The target is a polymerase nucleotidyl transferase domain-containing protein from Desulfarculus sp.

Target sequence: MSPQAVNSARAAQELAHRIAPVLRRFGVVRAGLFGSVARGEAGPASDVDLLVEYQPGRRLRLRDLVALHDEVERVAGRKAQVIEYRLLRERIRERVLAEQVPVL

Starting design, an 89-residue minibinder: SDKELMEKINEILARLKEPEGGKGLSKEQIQMKILEELAVEVLEKPDRPRKVIDKTLEGLKEFAKTATPEQKRHIAYLQSKLRFKKKNP

Predicted structure:
Amino acid sequence: MSPQAVNSARAAQELAHRIAPVLRRFGVVRAGLFGSVARGEAGPASDVDLLVEYQPGRRLRLRDLVALHDEVERVAGRKAQVIEYRLLRERIRERVLAEQVPVL
Amino acid sequence: SDKELMEKINEILARLKEPEGGKGLSKEQIQMKILEELAVEVLEKPDRPRKVIDKTLEGLKEFAKTATPEQKRHIAYLQSKLRFKKKNP
């Protein structure tokens, strides 16, 4: 394993550890990092792309969704994109799920 | 249908621009409730017609010109989600 690959995996794990407690507070039961962070292509300013699944039958109000997003950005220290697994388009679903780094 | 959804979006955006006052709620509170309604309509499914996404983004940009800081945070959130949908059709 290259030094760059080890550093990228550690960075993703560190982000996952910071993010997980926030997600648990909002009723997230499954989550994964995707995009450049998951692929090991992220720089210090890269956005954090996050997939989430909420408890079955639970629908968050807009204010809760915004609060979750803001808290993820606060603990990650940079911009985030929080997307639900159920809202992934079929065309990109296989790739995104294959590359994701588990958070929960 | 797409036509019915677009008509609904246009109606919601019109109400956002000219909210009905009264009932013990401030203009800002009414606009926040309208934003919640908009969010449900545009974010509930993985896909939405491009015209709907574009119209909603345009309407949110216009609303942002007079929005409070709290409203702007909600607008930015919705814009972020809609832009993601455009990039990943």

Every pose and every binding effect described here is a structural model's prediction, likely but not confirmed by any measurement.

The first candidate carries K45G and F84Y. Taken on its own, this pair appears to strongly disfavor binding, by prediction, so the start remains the running best. In the start, the binder's Phe84, on helix 4, packs against Phe34, Gln81 and Ile83 of the target, while the binder's Lys45, in a loop, only grazes the target's Leu87. With both changes in, the model finds no pose it can trust, so there are no new contacts to compare. Tyrosine keeps the ring but adds a polar hydroxyl, which may suit this largely greasy spot less well. The glycine could matter too, and nothing here separates the two.

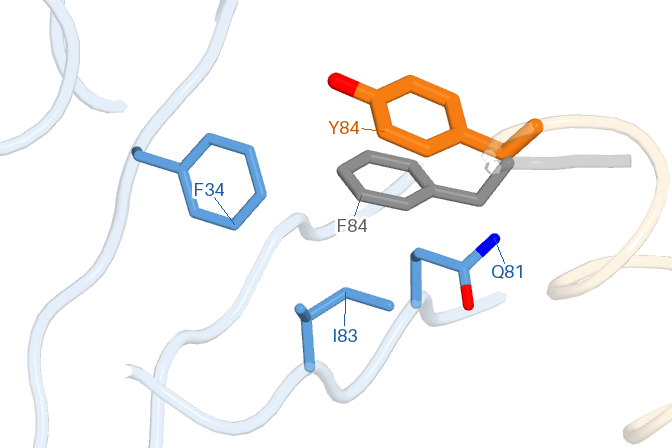
F84Y, with the variant laid onto the earlier design's pose: old side chain gray, new one orange, and the target's Phe34, Gln81 and Ile83 blue. Only one of the repeated predictions is pictured each time, with dashes for its possible hydrogen bonds; some don't hold up in repeat predictions, and the text doesn't count them.

Next come D47N and F84H. With the running best as the baseline, the two together are predicted to lower affinity for the target by a wide margin, and neither is kept. Asp47 sits in a binder loop and packs on the target's Arg89; asparagine is about the same size but has no charge. At position 84, histidine keeps an aromatic ring but is more polar than phenylalanine. That polarity is a plausible cause of the trouble, though again the model offers no dependable pose, and the loss of charge at 47 could contribute.

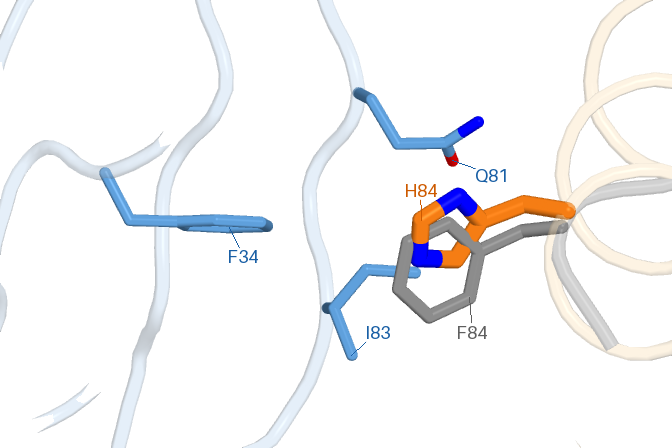
F84H, with the variant laid onto the earlier design's pose, beside the target's Phe34, Gln81 and Ile83.

The third candidate combines E44K and P46I. In the presence of these changes, binding to the target appears diminished in the model, so the running best stays put. Both positions are in the loop after helix 2. Glu44 lightly touches the target's Arg86 and Leu87, and Lys44 touches the same two. Pro46 packs on the target's Leu87 and Arg89, and so does Ile46. Nearby, the binder's Asp47 trades its packing on Arg89 for a salt bridge to it. The contact lists look much alike, then, but the charge does not: lysine brings a positive group close to a target arginine, and that may be what hurts.

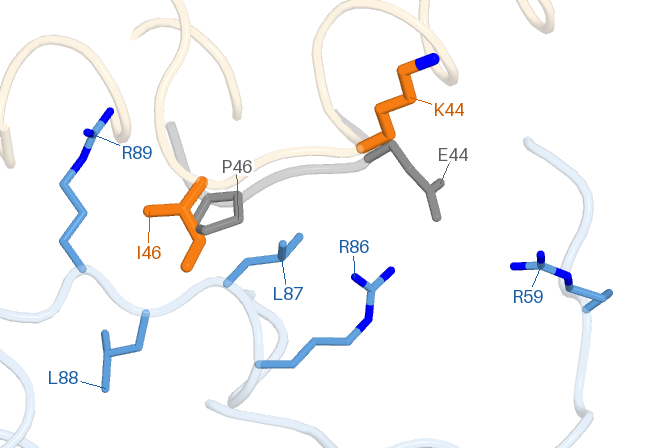
P46I and E44K, near the target's Arg59, Arg86, Leu87, Leu88 and Arg89.

Now E36K with F84G. Per the modelling, this pair appears to be neutral, and with no gain to show it is not carried forward. In the running best, Glu36 on helix 2 packs on the target's Arg61 and Leu62, and its side chain hydrogen-bonds to the backbone of Leu62. In the new model, Lys36 packs on Leu65 and Val66 instead, and Gly84 has no lasting contact with the target. The whole pose is different, though, so a residue-by-residue comparison means little. The contacts don't tell us why the prediction holds level, and this is no proof that Phe84 is dispensable in the original pose.

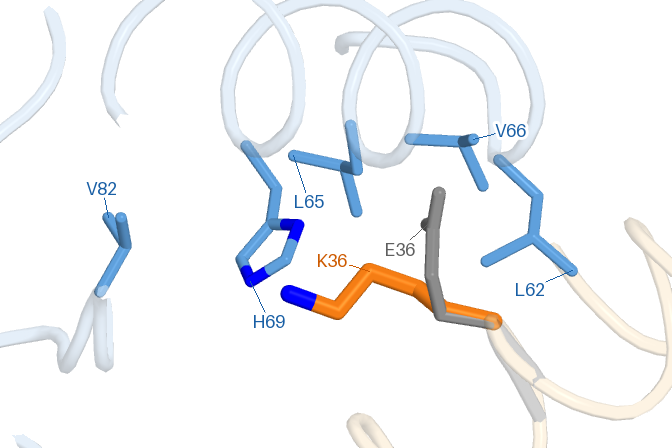
E36K, with the old binder laid onto the new pose, near the target's Leu62, Leu65, Val66, His69 and Val82.

The following candidate has L43R and R73K. Taken on its own, the pair appears to strongly disfavor binding, as predicted, and the running best is unchanged. Leu43, on helix 2, just brushes the target's Leu87. Arg73, on helix 4, just brushes Val66 and Asp70 of the target. The model gives no reliable pose for the variant. R73K keeps the positive charge, whereas L43R swaps a greasy side chain for a long charged one, so the change at 43 may be the more disruptive. That is only an inference, since the two arrive together.

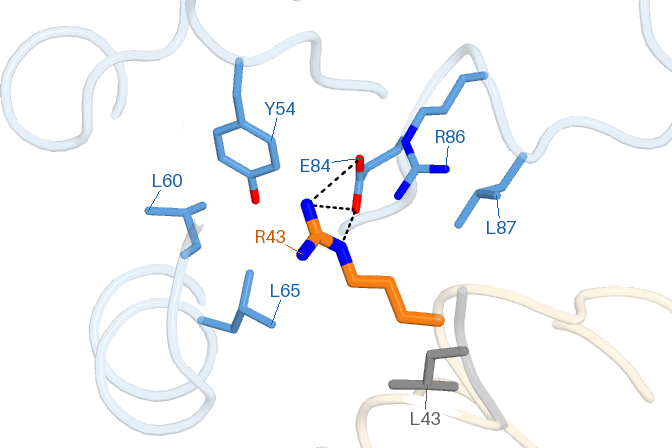
L43R, near the target's Tyr54, Leu60, Leu65, Glu84, Arg86 and Leu87.

Then we have E44Q and Y77L. With the running best as the baseline, these changes are predicted to lower affinity for the target, and they are dropped. Tyr77, on helix 4, packs on the target's Leu62, Leu65, Val66 and His69. Leu77 keeps the last three but loses Leu62. In the loop, Gln44 gains a hydrogen bond from its own backbone to the target's Arg86. Elsewhere, the side chain of Glu36 picks up a hydrogen bond to the backbone of the target's Arg63, and Lys81 exchanges its hydrogen bond with Gln81 for one to the backbone of Val82. So there are new polar links, yet the prediction falls; a smaller side chain at 77, without a ring, may simply cover less of the greasy patch.

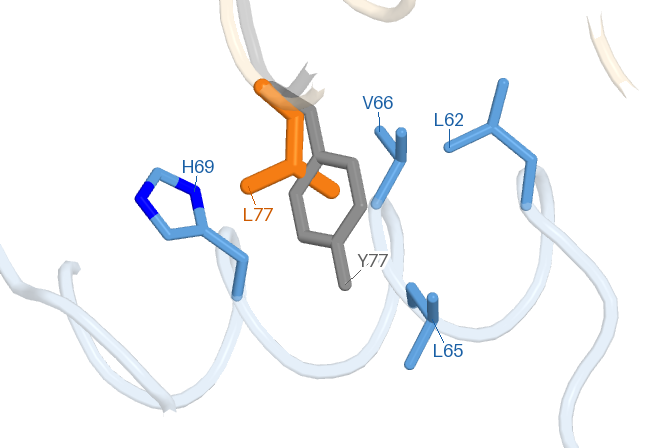
Y77L, near the target's Leu62, Leu65, Val66 and His69.

The next candidate brings L43M and F84N. In the presence of these changes, predicted binding to the target appears greatly diminished, and both are discarded. Once more the model yields no trustworthy pose. Methionine at 43 is still greasy, so it is the milder swap on paper. Asparagine at 84 is small and polar, where phenylalanine had been packing on Phe34, Gln81 and Ile83 of the target, and that mismatch may account for much of the loss.

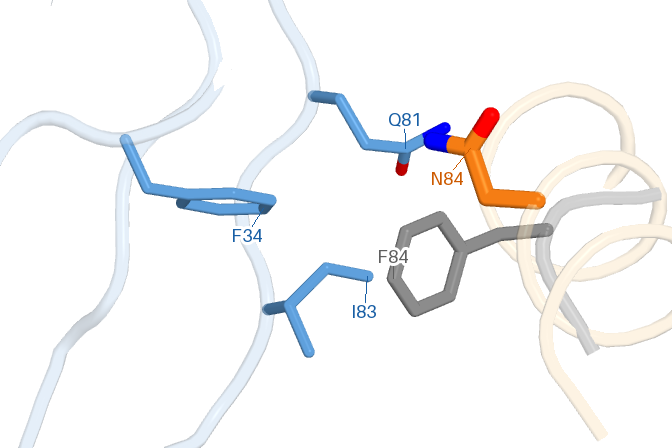
F84N, with the variant laid onto the earlier design's pose, beside the target's Phe34, Gln81 and Ile83.

Here the candidate pairs A39Y with P46V. Per the modelling, the pair appears to boost binding, so both changes are carried forward and this design becomes the running best. Ala39, on helix 2, packs on the target's Leu62; Tyr39 reaches Leu65 as well. Val46 keeps the packing on Arg89 but gives up Leu87. Meanwhile the binder's Glu44, itself unchanged, now forms a salt bridge with the target's Arg86. A larger aromatic side chain over two leucines is a likely source of the gain, although P46V comes along with it and can't be ruled out as a contributor.

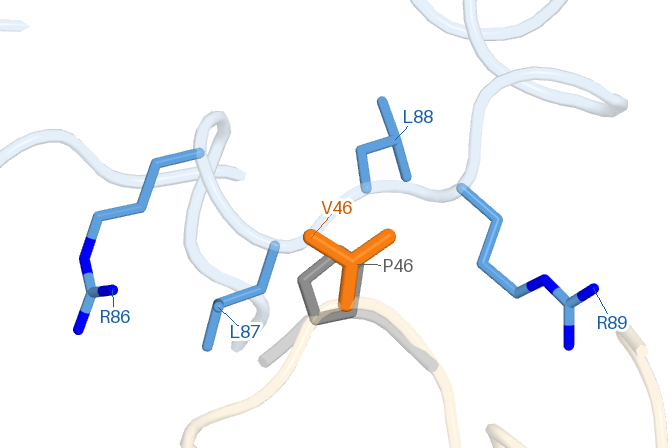
P46V, near the target's Arg86, Leu87, Leu88 and Arg89.

On this new background we try E44Y and Y77F. Taken on its own, the pair appears to disfavor binding in the model, and the running best holds. Tyr44 packs on the target's Arg59 and Arg86, and its backbone hydrogen-bonds to Arg86, but the salt bridge that Glu44 made with Arg86 is gone. Val46 and Asp47 both lose their packing on Arg89. Phe77, by contrast, touches the same four target residues that Tyr77 did. The missing negative charge at 44 is the likelier culprit, but the pairing leaves that open.

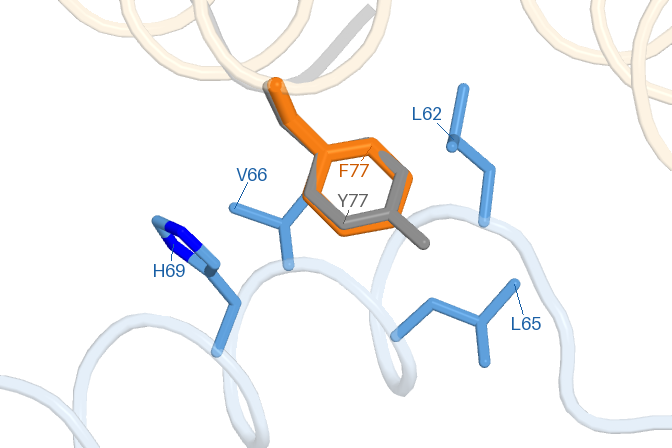
Y77F, near the target's Leu62, Leu65, Val66 and His69.

Next, E36R and D47M. With the running best as the baseline, they are predicted to lower affinity for the target, so neither is kept. Glu36 now has a salt bridge with the target's Arg61, along with its packing on Arg61 and Leu62 and its side-chain hydrogen bond to the backbone of Leu62. Arg36 instead sits close to the target's Arg59, positive beside positive, with a side-chain hydrogen bond to the backbone of Leu60. Met47 still packs on Arg89. Val46 gains Leu87, and Asn88 lets go of Ile92. Reversing the charge at 36 in an arginine-rich area may well explain the drop.

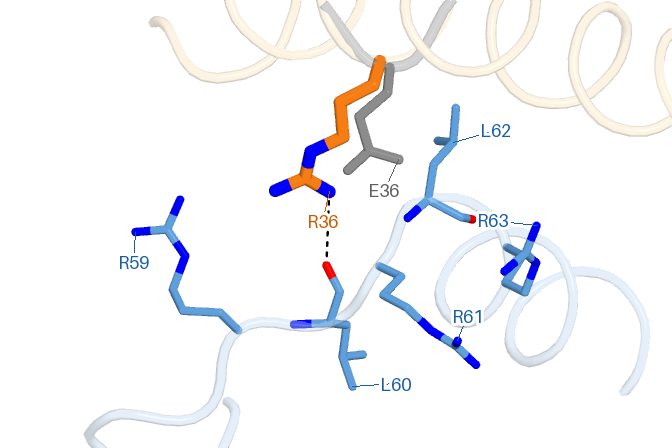
E36R, near the target's Arg59, Leu60, Arg61, Leu62 and Arg63.

The candidate after that has Y77F and K81N. In the presence of these changes, binding to the target appears enhanced, by prediction; both are carried forward, and we have a new running best. Phe77 packs on Leu62, Leu65, Val66 and His69 of the target, exactly as Tyr77 did. Lys81, also on helix 4, had packed on Ile83 and hydrogen-bonded through its side chain to the backbone of Val82; Asn81 only skims those two residues. Val46 gains packing on Leu87. On contacts alone, the improvement isn't really explained. Removing a polar hydroxyl from a mostly greasy patch may help, but nothing isolates that effect from K81N.

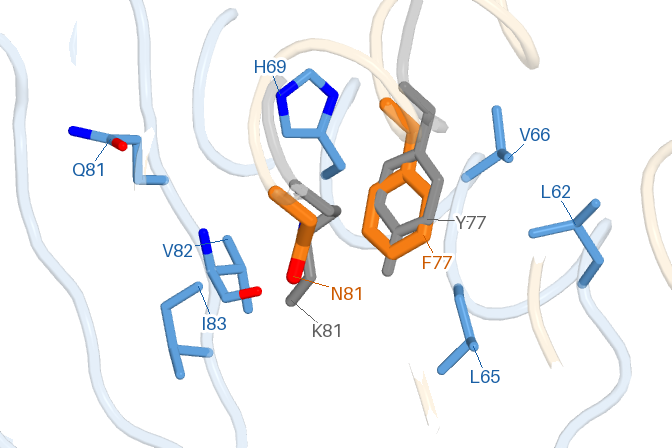
Y77F and K81N, near the target's Leu62, Leu65, Val66, His69, Gln81, Val82 and Ile83.

Now F84D and N88D. Per the modelling, this pair appears to compromise binding severely, and the running best stays as it is. Phe84 has by this point a broad contact with Phe34, Gln81, Ile83, Leu88 and Ile92 of the target. Asp84 packs on Gln81 alone. In the tail loop, Asn88 had packed on Ile92; Asp88 makes a salt bridge with Arg91 and a backbone hydrogen bond to Arg89. Leu78 also picks up Leu62, while Glu44 ends up near the target's Glu84, like charge by like charge. A charged side chain is a poor replacement for a greasy ring here, and the new salt bridge apparently doesn't make up for it.

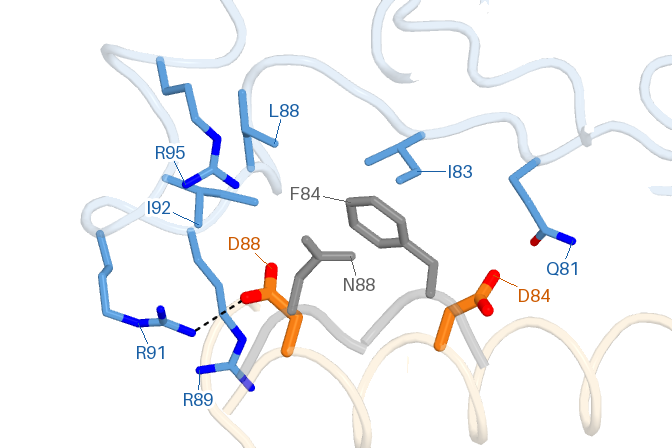
F84D and N88D, near the target's Gln81, Ile83, Leu88, Arg89, Arg91, Ile92 and Arg95.

We move on to K45R and F77A. Taken on its own, the pair appears to disfavor binding, as modelled, and is not adopted. Arg45 grazes the target's Leu87 just as Lys45 did. Ala77, however, packs only on Val66, where Phe77 had covered four residues. There are compensations: Glu44 gains a salt bridge with the target's Arg59, the backbone of Arg48 hydrogen-bonds to Arg89, and Leu78 packs on Leu62. Pro89 loses its backbone hydrogen bond to Arg89. The shrunken side chain at 77 is the probable reason for the fall.

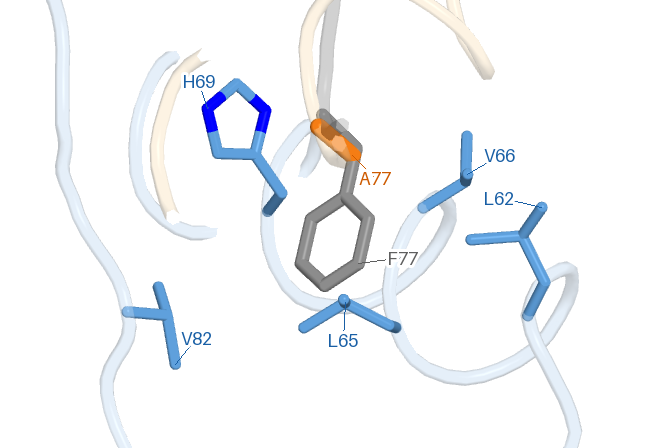
F77A, near the target's Leu62, Leu65, Val66, His69 and Val82.

Then K45L and P89Y. With the running best as the baseline, they are predicted to keep affinity for the target at baseline, and they are not carried forward. Leu45 has the same faint touch on Leu87. Pro89, the binder's C-terminal residue, makes backbone hydrogen bonds to the target's Arg89 and Arg91. Tyr89 keeps the one to Arg91 and packs on Arg89 instead of bonding to it. One contact seems to stand in for another, which would fit a level result.

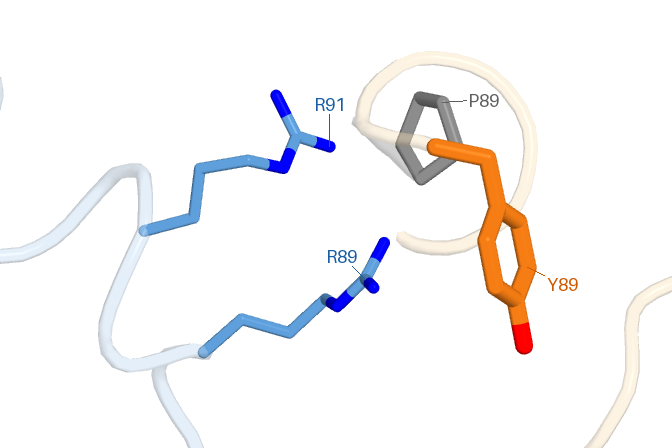
P89Y, near the target's Arg89 and Arg91.

The next pair is R73A and R83Y, both on helix 4. In the presence of these changes, binding to the target appears unaffected in the model, and the running best is retained. Arg73 had formed a salt bridge with the target's Asp70; Ala73 merely brushes Asp70 and Val66. Arg83 had brushed Gln81, and Tyr83 has no stable contact at all. That salt bridge may therefore be worth little, unless R83Y is quietly offsetting its loss.

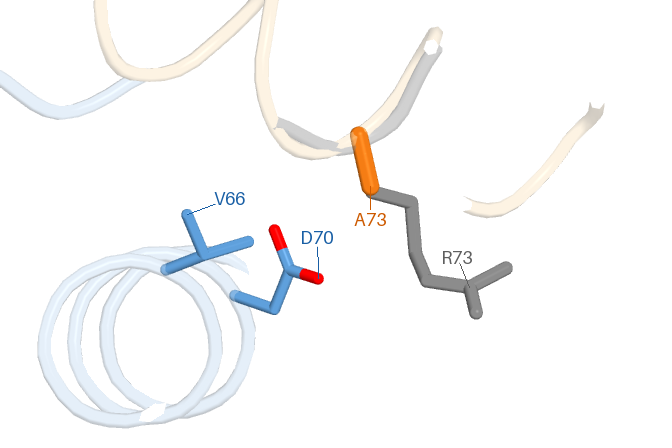
R73A, near the target's Val66 and Asp70.

Position 73 returns with R73V, alongside F77S. Per the modelling, the pair appears to compromise binding severely, so nothing changes in the running best. The model has no pose it can stand behind. Serine is small and polar, and it replaces a phenylalanine that packed on Leu62, Leu65, Val66 and His69 of the target, so F77S may be the heavier blow. R73V also removes the charge facing Asp70, and its share is unknown.

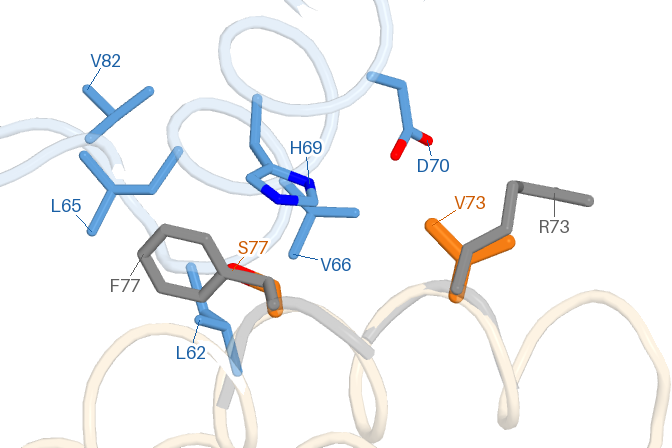
F77S and R73V, with the variant laid onto the earlier design's pose, near the target's Leu62, Leu65, Val66, His69, Asp70 and Val82.

Now E44R with N81Y. Taken on its own, the pair appears to disfavor binding, by prediction, and both changes are left behind. Tyr81 packs on the target's Ile83 and Leu87, more contact than Asn81 had. But Arg44 replaces the Glu44 salt bridge to Arg86 with two positive charges side by side. That repulsion probably outweighs whatever the tyrosine adds.

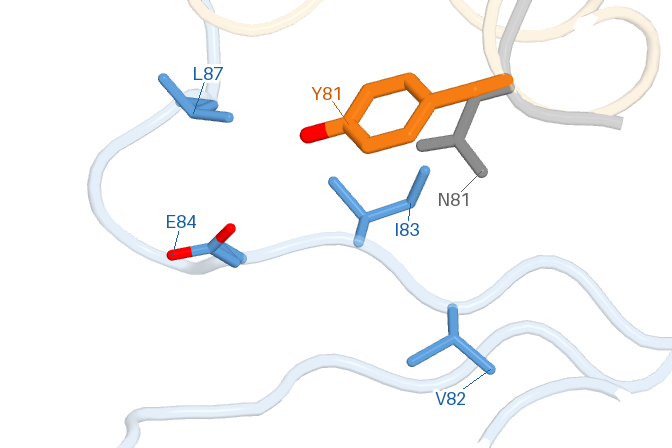
N81Y, near the target's Val82, Ile83, Glu84 and Leu87.

The candidate that follows has E36W and E44D. With the running best as the baseline, the two are predicted to keep affinity for the target at baseline, and they are not adopted. Trp36 packs on Arg61 and Leu62 of the target but has neither the salt bridge to Arg61 nor the hydrogen bond to the Leu62 backbone that Glu36 made. Asp44 keeps the salt bridge with Arg86, though it also sits near the target's Glu84. Broad aromatic packing may be paying for the lost polar links at 36.

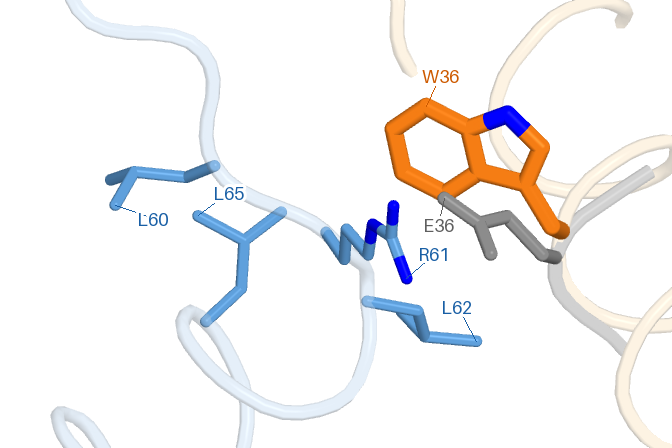
E36W, near the target's Leu60, Arg61, Leu62 and Leu65.

Next we see Y39L and R73K. In the presence of these changes, binding to the target appears diminished, as predicted, so the running best is left alone. Leu39 packs on Leu62 and Leu65 just as Tyr39 did, but it can't make the hydrogen bond that Tyr39 had with the target's Glu84. Lys73 keeps the salt bridge to Asp70. Leu78 gains Leu62, and Pro89 loses its backbone hydrogen bond to Arg89. The lost polar link at 39 is a reasonable explanation, if not a proven one.

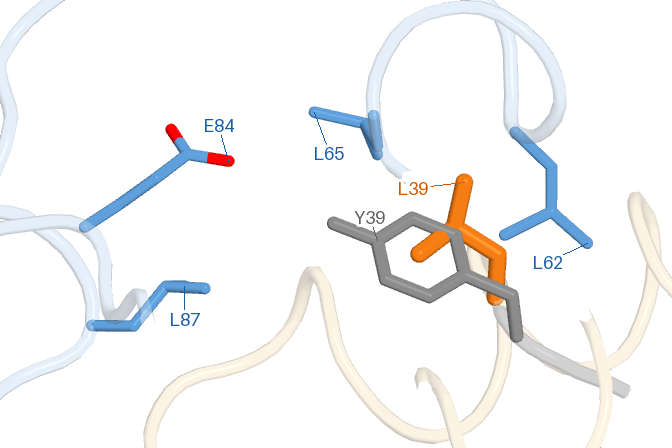
Y39L, near the target's Leu62, Leu65, Glu84 and Leu87.

That was the last candidate. The overall best is the design with A39Y, P46V, Y77F and K81N, and it is predicted to bind far better than the start.

Final design: SDKELMEKINEILARLKEPEGGKGLSKEQIQMKILEELYVEVLEKVDRPRKVIDKTLEGLKEFAKTATPEQKRHIAFLQSNLRFKKKNP

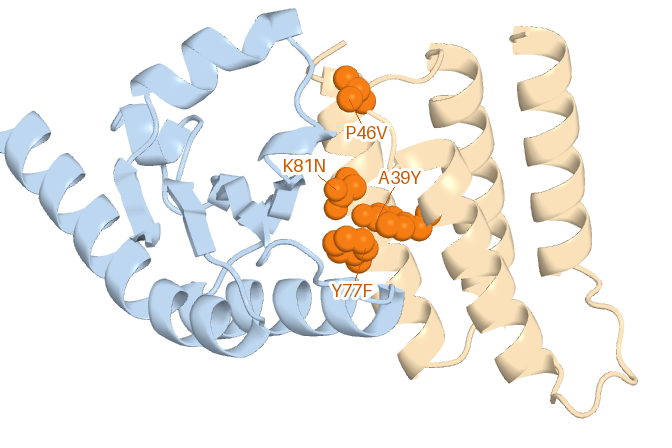
The whole final complex, with the target in pale blue, the binder in pale orange, and the side chains that differ from the start as orange spheres.

So what does this target want from a binder, as far as the predictions go? First, greasy aromatic side chains on helix 4. Position 77 faces Leu62, Leu65, Val66 and His69, and the predictions favor phenylalanine there; leucine, alanine and serine all appear in weaker candidates. Position 84 covers Phe34, Gln81, Ile83, Leu88 and Ile92, and phenylalanine looks best there too. Tyrosine, histidine, asparagine and aspartate all come with large predicted losses, and the glycine that breaks even does so in a different pose.

Second, a tyrosine at 39 on helix 2, which packs on two leucines and can also hydrogen-bond to Glu84.

Third, negative charge toward the target's arginines. At 44, glutamate or aspartate can pair with Arg86, while lysine, arginine, glutamine and tyrosine all sit in weaker candidates. At 36, glutamate suits Arg61, and tryptophan may do as well; arginine is the one to avoid. Aspartate at 47 is worth keeping near Arg89, though its replacements were never tested alone.

Elsewhere the predictions are looser. Valine at 46 and asparagine at 81 belong to the best design, but their own contributions are unclear. Positions 45, 73, 83 and 89 appear more forgiving, at least for some replacements. Since every change came with a partner, treat all of this as guidance on where to look first.